# Teaching a small helical binder to hold an AAA family ATPase

## The starting pose

The target is an AAA family ATPase from Bacillales, and the sequence shown may be one domain of it. Proteins of this family bind and hydrolyse ATP.

Target sequence: MRMKNHQTSAVYVISGPAGVGKSTISTALANKLERSAYISGDDISHMHINGRKKPWESKEELSLIWDNILSLVRNFVKYGNDVVVDYIAFPQEAIWLYENVKDLNVTVMYVVLWADGKTLSQRDEMRPPEQQMGERCLILLNEFHASGFDRKHLLDTSGKRKDDIDEMIDEIMSNQRFRIC

The binder is a minibinder of 92 residues.

Starting binder sequence: QAEAARRRAESIARRLRARVEAGEIGRYLAAFLFLLEEALAGDWYSDLDRFERQMRRLFEREAKKDPKLSPETRRLFEELIESVVAYKRARQ

Backbone model:
Amino acid sequence: MRMKNHQTSAVYVISGPAGVGKSTISTALANKLERSAYISGDDISHMHINGRKKPWESKEELSLIWDNILSLVRNFVKYGNDVVVDYIAFPQEAIWLYENVKDLNVTVMYVVLWADGKTLSQRDEMRPPEQQMGERCLILLNEFHASGFDRKHLLDTSGKRKDDIDEMIDEIMSNQRFRIC
Amino acid sequence: QAEAARRRAESIARRLRARVEAGEIGRYLAAFLFLLEEALAGDWYSDLDRFERQMRRLFEREAKKDPKLSPETRRLFEELIESVVAYKRARQ
């Protein structure tokens, strides 16, 4: 049984291109942690009703989403919780989050769930047409490549199945390669 | 015919990679080159018409972000897309 650090919470930033399975891994991770919160950036984004702009087209909207995520992360950590953040985060957002929570003596783990373009395209093609993400999967994959993120943060999900989820979660919780700083 | 398309694509990719190494291509188009190289090496498709449309749209999107993009380099990317698609069509 993993013993919770009584004085140090962990914040897990689970990122990756659209369609890679972030919510599945994030939810499973949060359920395995003894005291935890799950924060979906998509849910935070959609709290903004009137005046909301698309986060990928508005710097101001994206900043609002991250400011709200940060506020919740800080609150849950102050109340003794680990936190799982499920949202598309590039290295600059992950580093920014770390810089704004490091005063709370937390460990920040940044995980980029990964699948190659073939796998993402095949998965998207199997969805009903109205649910297909189309080229957005490839746009985000290209943006991760262009971001220059350190590949030590990469967790490859290509070829992984539902039965592999526990193994991936154990790696996320234990492998220090995911740690920012 | 497939072999000729493959050789053409590989030749163009090498020329583009050299321009990346020389600093003549920005990070977004360098990432796009990587995606085309992956596609050339593997069976990245199940609807080839969809693949071609996605590659052409992604190229134009990333080209807008690249202030270094020369007409010569643009033409090489367009020829690479065409050659990769030609190779995949010849293999079907």

All structures and binding effects described here are computed predictions; none has been measured in a laboratory.

In the starting model, the binder meets the target through helix 2, helix 3 and the loop between them. On helix 2, the binder's Arg27, Tyr28 and Ala31 lie against the target's Ala146, and Phe34 lies against His145. The backbones of Tyr28 and Phe32 hydrogen-bond to the target's Asn142.

In the loop, the binder's Trp44 covers the target's Gly117, Lys118 and Leu138, while Ser46 hydrogen-bonds to Glu125. Helix 3 mixes charged and nonpolar contacts. Its Arg50, Arg57 and Lys65 form salt bridges with the target's Asp124, Glu135 and Glu143, Gln54 touches Glu135 and Leu138, and Leu58 rests on Ile139.

Each candidate below changes the best design so far, called the baseline. A mutation is carried forward only when its candidate becomes the new baseline.

## Around Glu135, Glu125 and His145

The first candidate carries a mutation on helix 3, Arg57Met. The change seems to help, with plainly better predicted binding, and Met57 enters the baseline. In the starting design, the binder's Arg57 lies along the target's Glu135 and forms a salt bridge with it. Met57 gives up that salt bridge but still touches Glu135 and now reaches Ile139 as well. Nearby, the binder's Leu58 gains contact with the target's Asn142, while Gln54 loses its contact with Glu135. A plausible inference is that, in this setting, nonpolar contact with Ile139 makes up for the lost charge pairing.

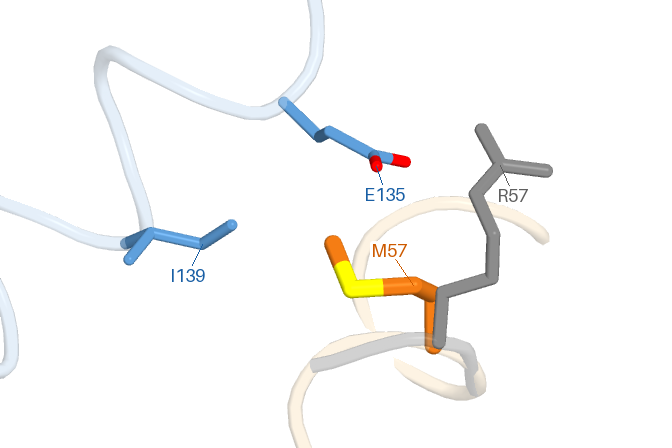
Arg57Met in close-up, with the old side chain in gray, the new one in orange, and the target's Glu135 and Ile139 in blue. The close-ups each come from a single predicted structure, whose polar contacts are dashed; only those that persist from model to model count as bonds in the text.

The next candidate changes the loop: Asp47Pro. It is binding to the target that is assessed, and this variant is predicted to bind less strongly than the baseline, which stays as it was. The binder's Asp47 sits at the edge of the interface, with only slight contact to the target's Glu125, and Pro47 has the same slight contact. The contacts therefore don't explain the loss. Proline is more rigid than other residues, so a strained loop is possible, but that is only an inference.

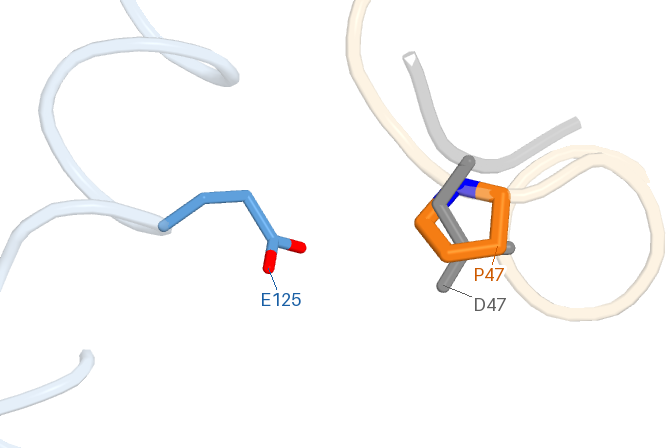
Asp47Pro in close-up, with the target's Glu125.

On helix 2, a candidate carries Phe34Ala. The substitution reduces predicted affinity for the target, and Phe34 stays in the baseline. The binder's Phe34 lies against the target's His145. Alanine, with only a methyl group to offer, makes no lasting contact with the target. The hydrogen bond between the binder's Ser46 and the target's Glu125 also disappears from the model. The likely reason for the drop is the loss of a large aromatic surface beside His145, though the change at Ser46 may contribute.

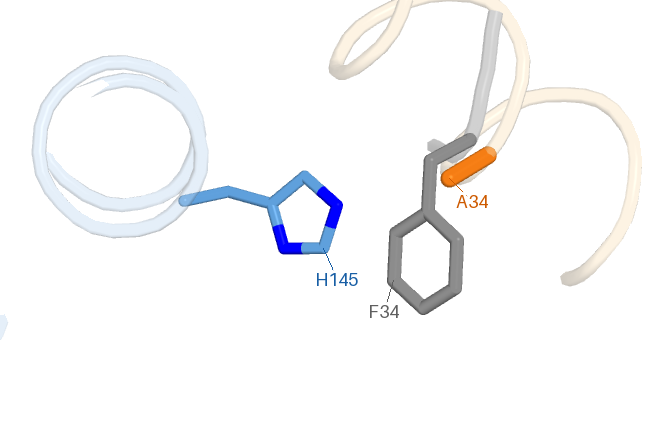
Phe34Ala in close-up, with the target's His145.

## Near Leu138 and along the loop

Back on helix 3, the next candidate carries Gln54Leu. Once this mutation is introduced, the predicted interaction between binder and target strengthens by a large margin, and Leu54 joins Met57 in the baseline. The binder's Gln54 touches the target's Leu138 with a polar side chain. Leu54 keeps that contact and adds one with Glu135.

The surroundings shift too. The binder's Leu35 now rests against the target's Leu141, Asn142 and His145. Glu38 moves away from the target, losing its side chain's hydrogen bond to the backbone of Gly117 but also its unfavorable closeness to the like-charged Asp116. A nonpolar side chain is a natural match for Leu138, but the model cannot say how much of the gain comes from that match and how much from the shifts around it.

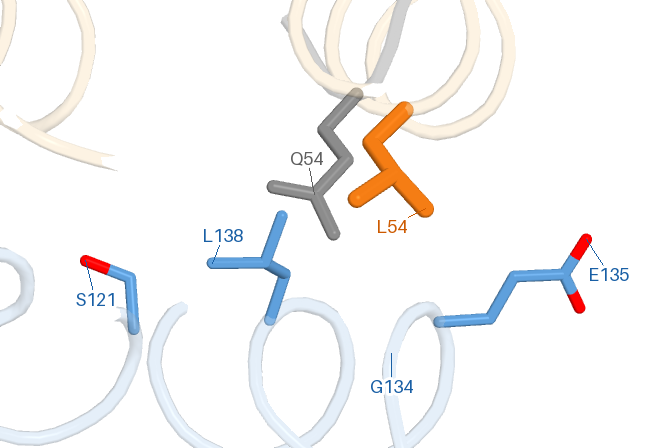
Gln54Leu in close-up, with the target's Ser121, Gly134, Glu135 and Leu138.

A loop candidate follows, with the mutation Asp43Asn. The change seems to do nothing to predicted binding, and the baseline keeps Asp43. The binder's residue 43 meets the target through its backbone, which hydrogen-bonds to Gln122 both before and after the mutation. Because the side chain is not part of that bond, swapping a charged group for a neutral one of similar size probably matters little.

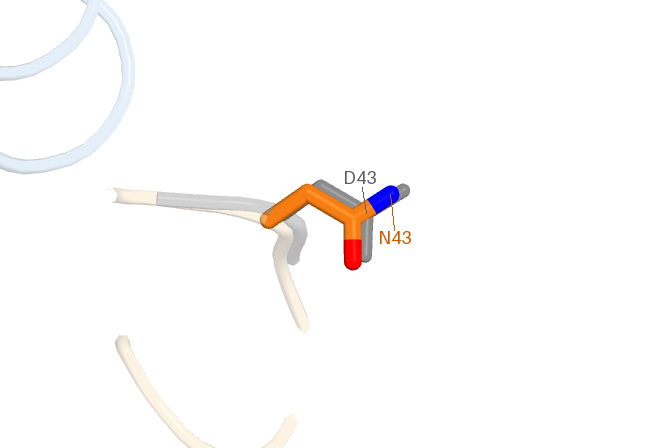
Asp43Asn in close-up, where no target residue is close enough to be drawn.

## The face of helix 2

The next candidate places a charge on helix 2: Leu35Lys. Judged on binding to the target, this variant is predicted to bind far less strongly than the baseline, so Leu35 remains. In the baseline, the binder's Leu35 lies against the target's Leu141, Asn142 and His145. With Lys35, the prediction no longer settles on a reliable placement of the binder, so there are no new contacts to read. The likely problem is a positive charge placed where a nonpolar side chain had been in close contact with the target.

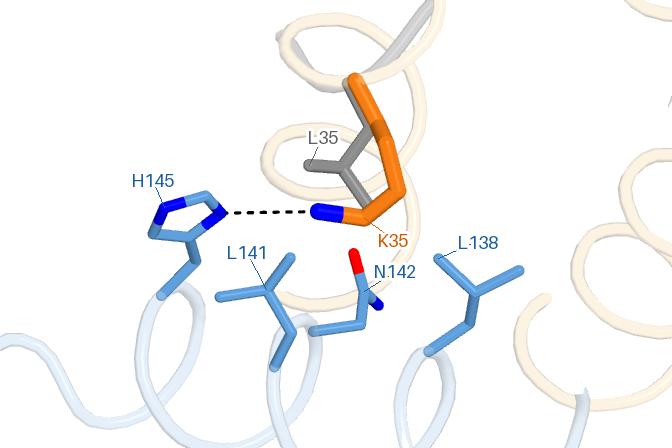
Leu35Lys in close-up, with the target's Leu138, Leu141, Asn142 and His145.

Further along helix 2, a candidate carries Arg27Glu. The substitution reduces predicted affinity for the target, and the baseline keeps Arg27. The binder's Arg27 lies over the target's Ala146, and its side chain hydrogen-bonds to that residue's backbone. Glu27 loses the hydrogen bond and keeps only a trace of contact with Ala146. An inference is that a shorter, negatively charged side chain cannot replace a long, positive one here.

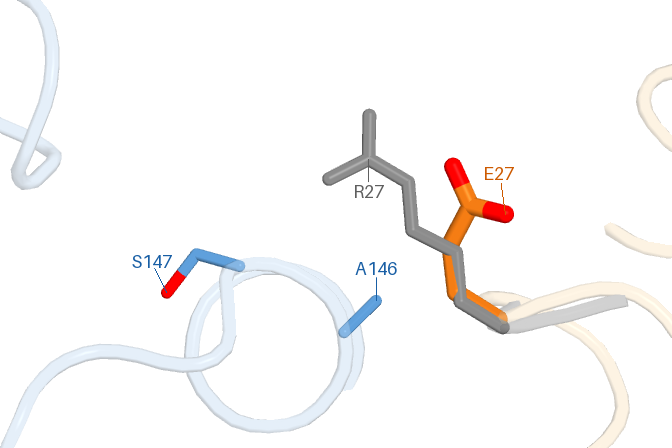
Arg27Glu in close-up, with the target's Ala146 and Ser147.

The same position then receives proline: Arg27Pro. Once it is introduced, the predicted interaction weakens, and Arg27 is retained again. As with glutamate, the hydrogen bond to the backbone of the target's Ala146 is gone and little contact remains. Proline is compact and uncharged, so it probably lacks both the reach and the charge of arginine.

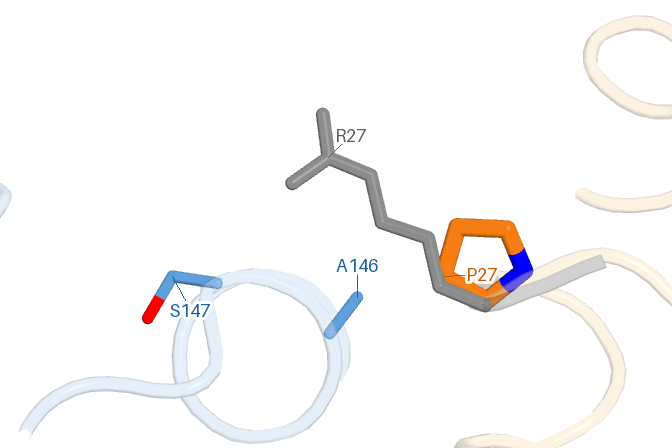
Arg27Pro in close-up, with the target's Ala146 and Ser147.

## Neighbours of Leu138

On helix 3, the next candidate carries Leu58Gly. The change seems to hurt badly, with far weaker predicted binding, and it is not carried forward. The binder's Leu58 touches the target's Leu138, Ile139 and Asn142, whereas Gly58 only grazes Leu138.

The rest of the interface rearranges. The binder's Trp44 and Leu54 lose contact with Leu138, and Met57 loses Ile139. In partial exchange, Phe32 touches Asn142, Tyr45 hydrogen-bonds to Asp124, and Leu54 touches Gly134. Glycine has no side chain to fill the space, so the most likely cause is the loss of nonpolar contact at the middle of helix 3.

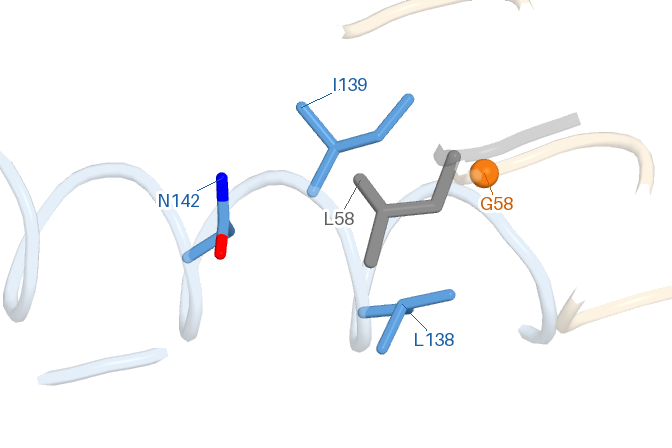
Leu58Gly in close-up, with the target's Leu138, Ile139 and Asn142.

In the loop, a candidate exchanges one aromatic residue for another: Trp44Tyr. Assessed for binding to the target, it is predicted to bind less strongly than the baseline, which keeps Trp44. Both side chains touch the target's Gly117, Lys118 and Leu138, so the list of contacts at this position doesn't change. The one recorded loss is between the binder's Leu58 and the target's Leu138. Tyrosine's smaller ring may cover this patch less fully, an inference the contacts alone cannot confirm.

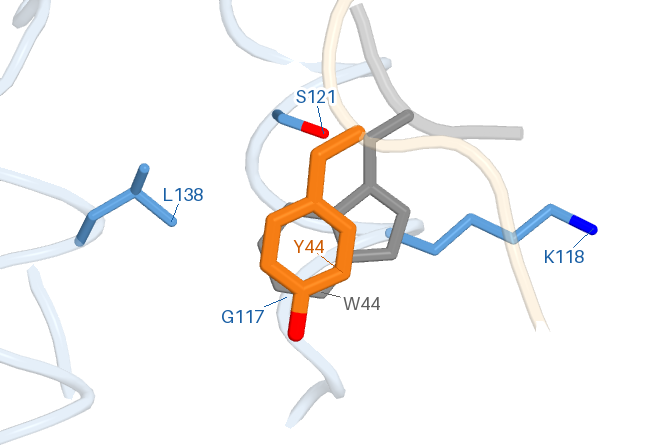
Trp44Tyr in close-up, with the target's Gly117, Lys118, Ser121 and Leu138.

The same tryptophan is then replaced by a polar residue: Trp44Gln. The substitution greatly reduces predicted affinity for the target, and the baseline is unchanged. The prediction gives no dependable placement for this variant, so its contacts cannot be described. Glutamine is smaller than tryptophan and has no aromatic ring, which probably leaves the patch around Gly117, Lys118 and Leu138 poorly covered.

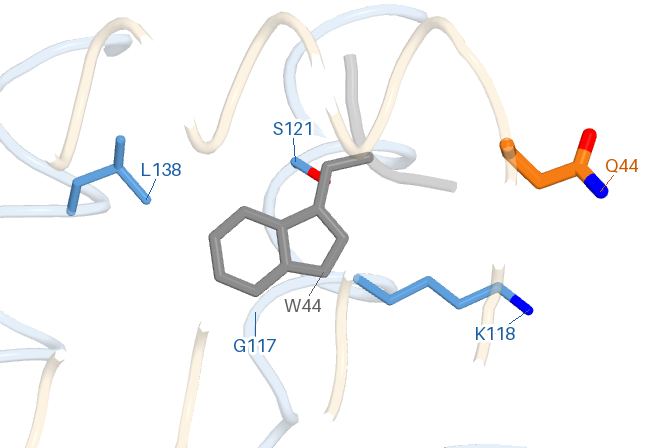
Trp44Gln in close-up, with the variant laid onto the earlier design's pose beside the target's Gly117, Lys118, Ser121 and Leu138.

## The two helices again

Helix 2 returns with Arg27Asp. Once this mutation is introduced, the predicted interaction weakens by a large margin, and Arg27 stays. The side chain's hydrogen bond to the backbone of the target's Ala146 is lost, along with nearly all contact there. On helix 3, the binder's Glu62 also stops touching the target's Asn142. Aspartate is negative and even shorter than glutamate, which fits the idea that this site favors a long, positive side chain.

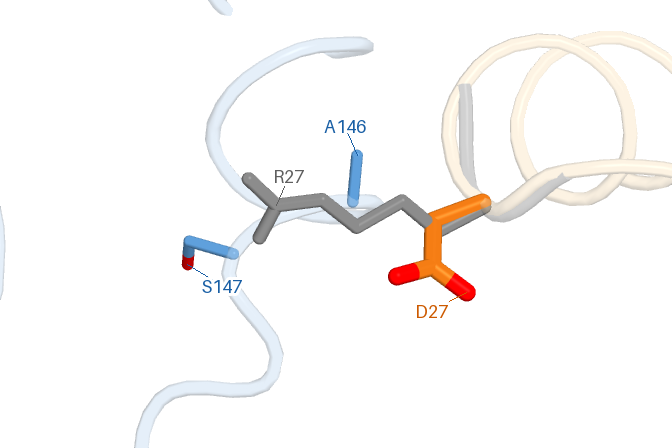
Arg27Asp in close-up, with the target's Ala146 and Ser147.

On helix 3, a candidate carries Glu62Met. The change seems to help, with plainly better predicted binding, and Met62 joins Leu54 and Met57 in the baseline. The binder's Glu62 both touches the target's Asn142 and hydrogen-bonds to it. Met62 keeps the contact without the hydrogen bond.

Elsewhere, the binder's Trp44 gains contact with the target's Ser121, Arg50 with Gln132, and Leu54 with Gly134, while Arg61 loses a salt bridge with Glu143. One inference is that an uncharged, nonpolar side chain suits this spot better than a carboxylate, but the changes elsewhere may share in the gain.

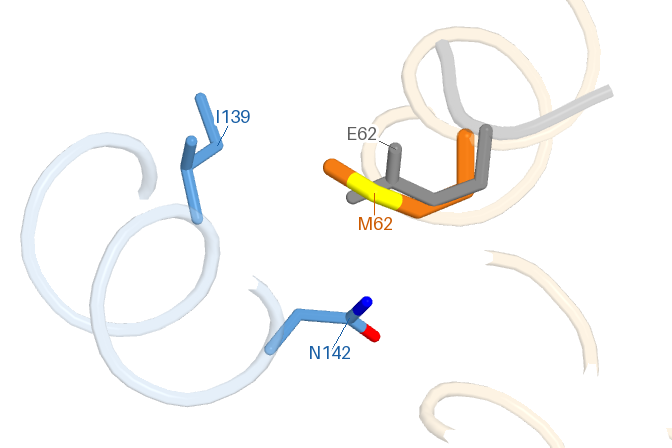
Glu62Met in close-up, with the target's Ile139 and Asn142.

The next candidate keeps the positive charge on helix 2: Arg27Lys. The substitution is predicted to be neutral for affinity, and the baseline keeps Arg27. In the current baseline, the binder's Arg27 touches the target's Ala146 without the earlier hydrogen bond, and Lys27 makes the same contact. The binder's Arg50 loses its contact with Gln132, with no visible cost. Lysine is also long and positive, which probably explains why it serves equally well.

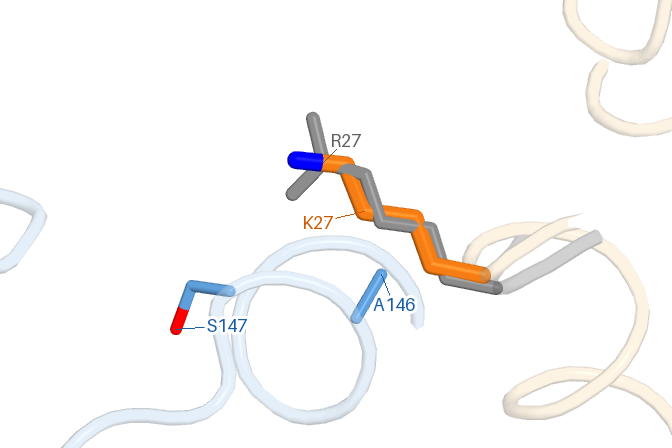
Arg27Lys in close-up, with the target's Ala146 and Ser147.

A candidate on helix 3 then restores an original residue: Met57Arg. The predicted interaction with the target persists essentially unaltered, and the baseline keeps Met57. The binder's Met57 touches the target's Glu135 and Ile139, while Arg57 touches only Glu135, and no salt bridge appears. Methionine's earlier advantage over arginine is not seen in this baseline. It may depend on the neighboring residues, which have changed since, though the contacts don't settle the matter.

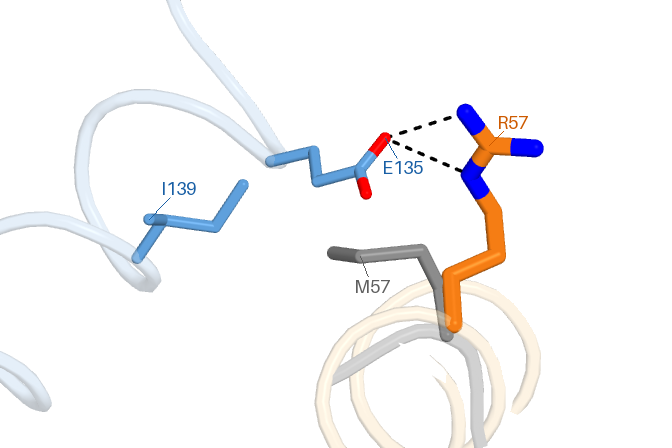
Met57Arg in close-up, with the target's Glu135 and Ile139.

## The loop against Ser121 and Glu125

In the loop, the next candidate carries Tyr45His. This variant is predicted to bind the target far less strongly than the baseline, so Tyr45 stays. The binder's Tyr45 lies against the target's Ser121 and Glu125. With His45, the model finds no trustworthy placement, and the new contacts are unknown. Histidine is aromatic too, but smaller and lacking tyrosine's hydroxyl group, so it may fill the site less well.

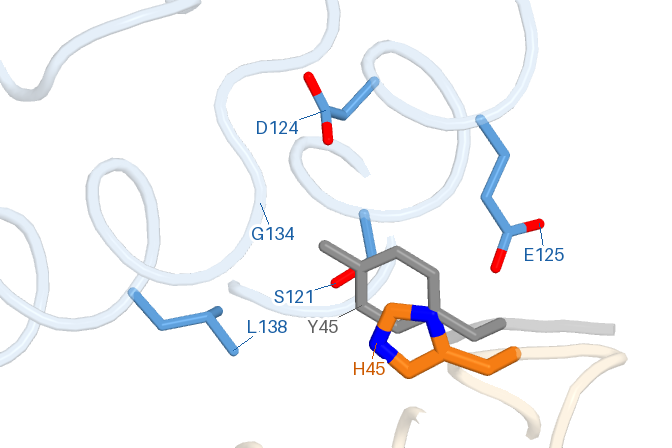
Tyr45His in close-up, with the target's Ser121, Asp124, Glu125, Gly134 and Leu138.

Next to it, a candidate carries Ser46Tyr. The change seems to hurt severely in the prediction, and Ser46 is kept. The binder's Ser46 hydrogen-bonds to the target's Glu125 through both its backbone and its side chain. With Tyr46, the placement of the binder becomes unreliable. Tyrosine also has a hydroxyl group, so the more likely problem is its bulk, in a spot where a small residue sits close to the target.

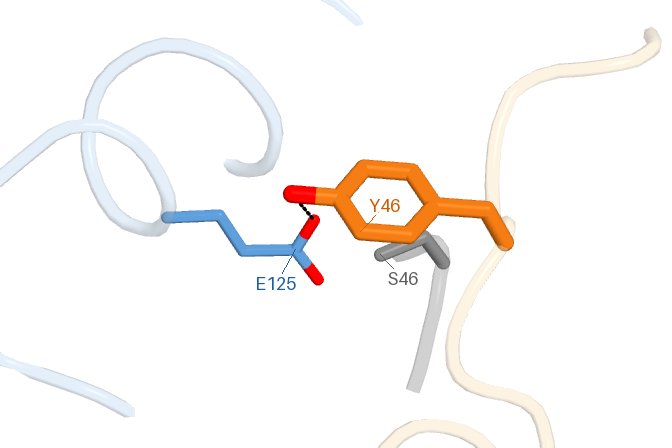
Ser46Tyr in close-up, with the target's Glu125.

Another loop candidate replaces the tryptophan with an aliphatic residue: Trp44Leu. The substitution greatly reduces predicted affinity for the target, and the baseline is unchanged. The binder's Leu44 still touches the target's Gly117 and Lys118, and its backbone still hydrogen-bonds to Ser121. It loses side-chain contact with Ser121 and Leu138.

On helix 2, the binder's Leu35 loses the target's Leu141, Asn142 and His145, and Glu38 returns close to the like-charged Asp116, although its side chain regains a hydrogen bond to the backbone of Gly117. Leucine is nonpolar but much smaller than tryptophan, so greasiness alone is probably not enough here.

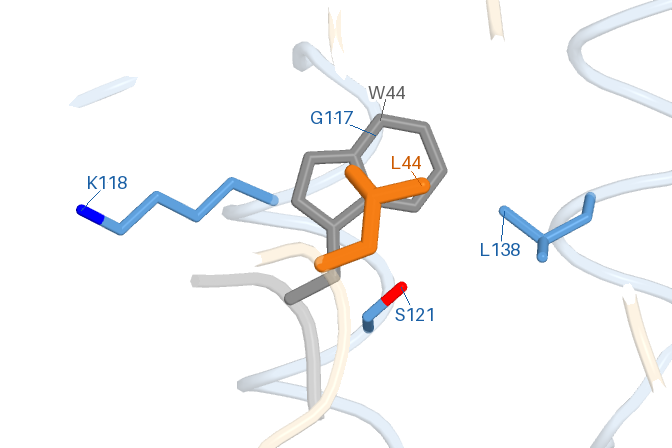
Trp44Leu in close-up, with the target's Gly117, Lys118, Ser121 and Leu138.

## The overall best design

The overall best is the baseline that carries Gln54Leu, Arg57Met and Glu62Met together. It is predicted to bind far more strongly than the starting design.

Best binder sequence: QAEAARRRAESIARRLRARVEAGEIGRYLAAFLFLLEEALAGDWYSDLDRFERLMRMLFERMAKKDPKLSPETRRLFEELIESVVAYKRARQ

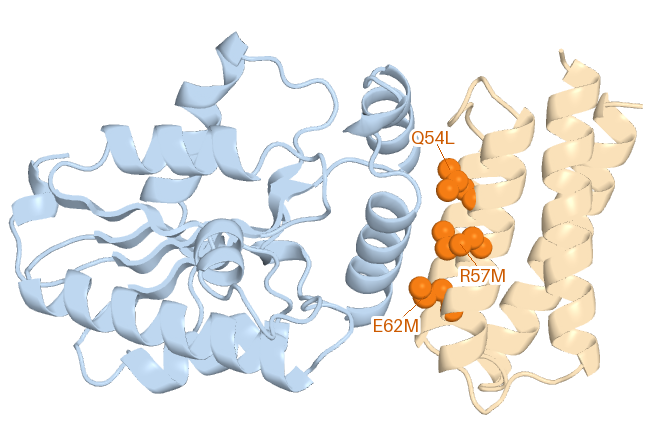
The whole complex, with the target in pale blue, the binder in pale orange, and the side chains that differ from the start shown as orange spheres.

## What this target wants from a binder

The predictions favor a nonpolar center on helix 3. Leucine at 58 strongly outperforms glycine, and leucine at 54 strongly outperforms glutamine, though that second gain comes with shifts elsewhere. Methionine at 62 is favored over glutamate, with the same caution. Position 57 is more tolerant: methionine is better than arginine in the starting design but equal to it later.

On helix 2, the predictions favor a nonpolar leucine at 35 and disfavor lysine there. Phenylalanine at 34 is preferred to alanine beside the target's His145. Position 27, near Ala146, accepts arginine or lysine, while glutamate, aspartate and proline all cost predicted affinity.

The loop is demanding. Tryptophan is the best residue tried at 44: tyrosine is worse, and glutamine and leucine are far worse. The predictions also favor tyrosine over histidine at 45, small serine over bulky tyrosine at 46, and aspartate over proline at 47. Position 43 works equally well with aspartate or asparagine, in keeping with its contact through the backbone.

Some modelled contacts are never put to the test by mutation. These include the salt bridges from the binder's Arg50 to Asp124 and from Lys65 to Glu143, and the backbone hydrogen bonds from Tyr28 and Phe32 to Asn142. They are reasonable to keep, but their individual worth remains unknown.

For a new binder, the predictions favor nonpolar side chains facing Leu138, Ile139 and Leu141, a broad aromatic residue over Gly117 and Lys118, and a long positive side chain near Ala146. They advise against a charge at position 35, a negative charge at 27, and bulk at 46.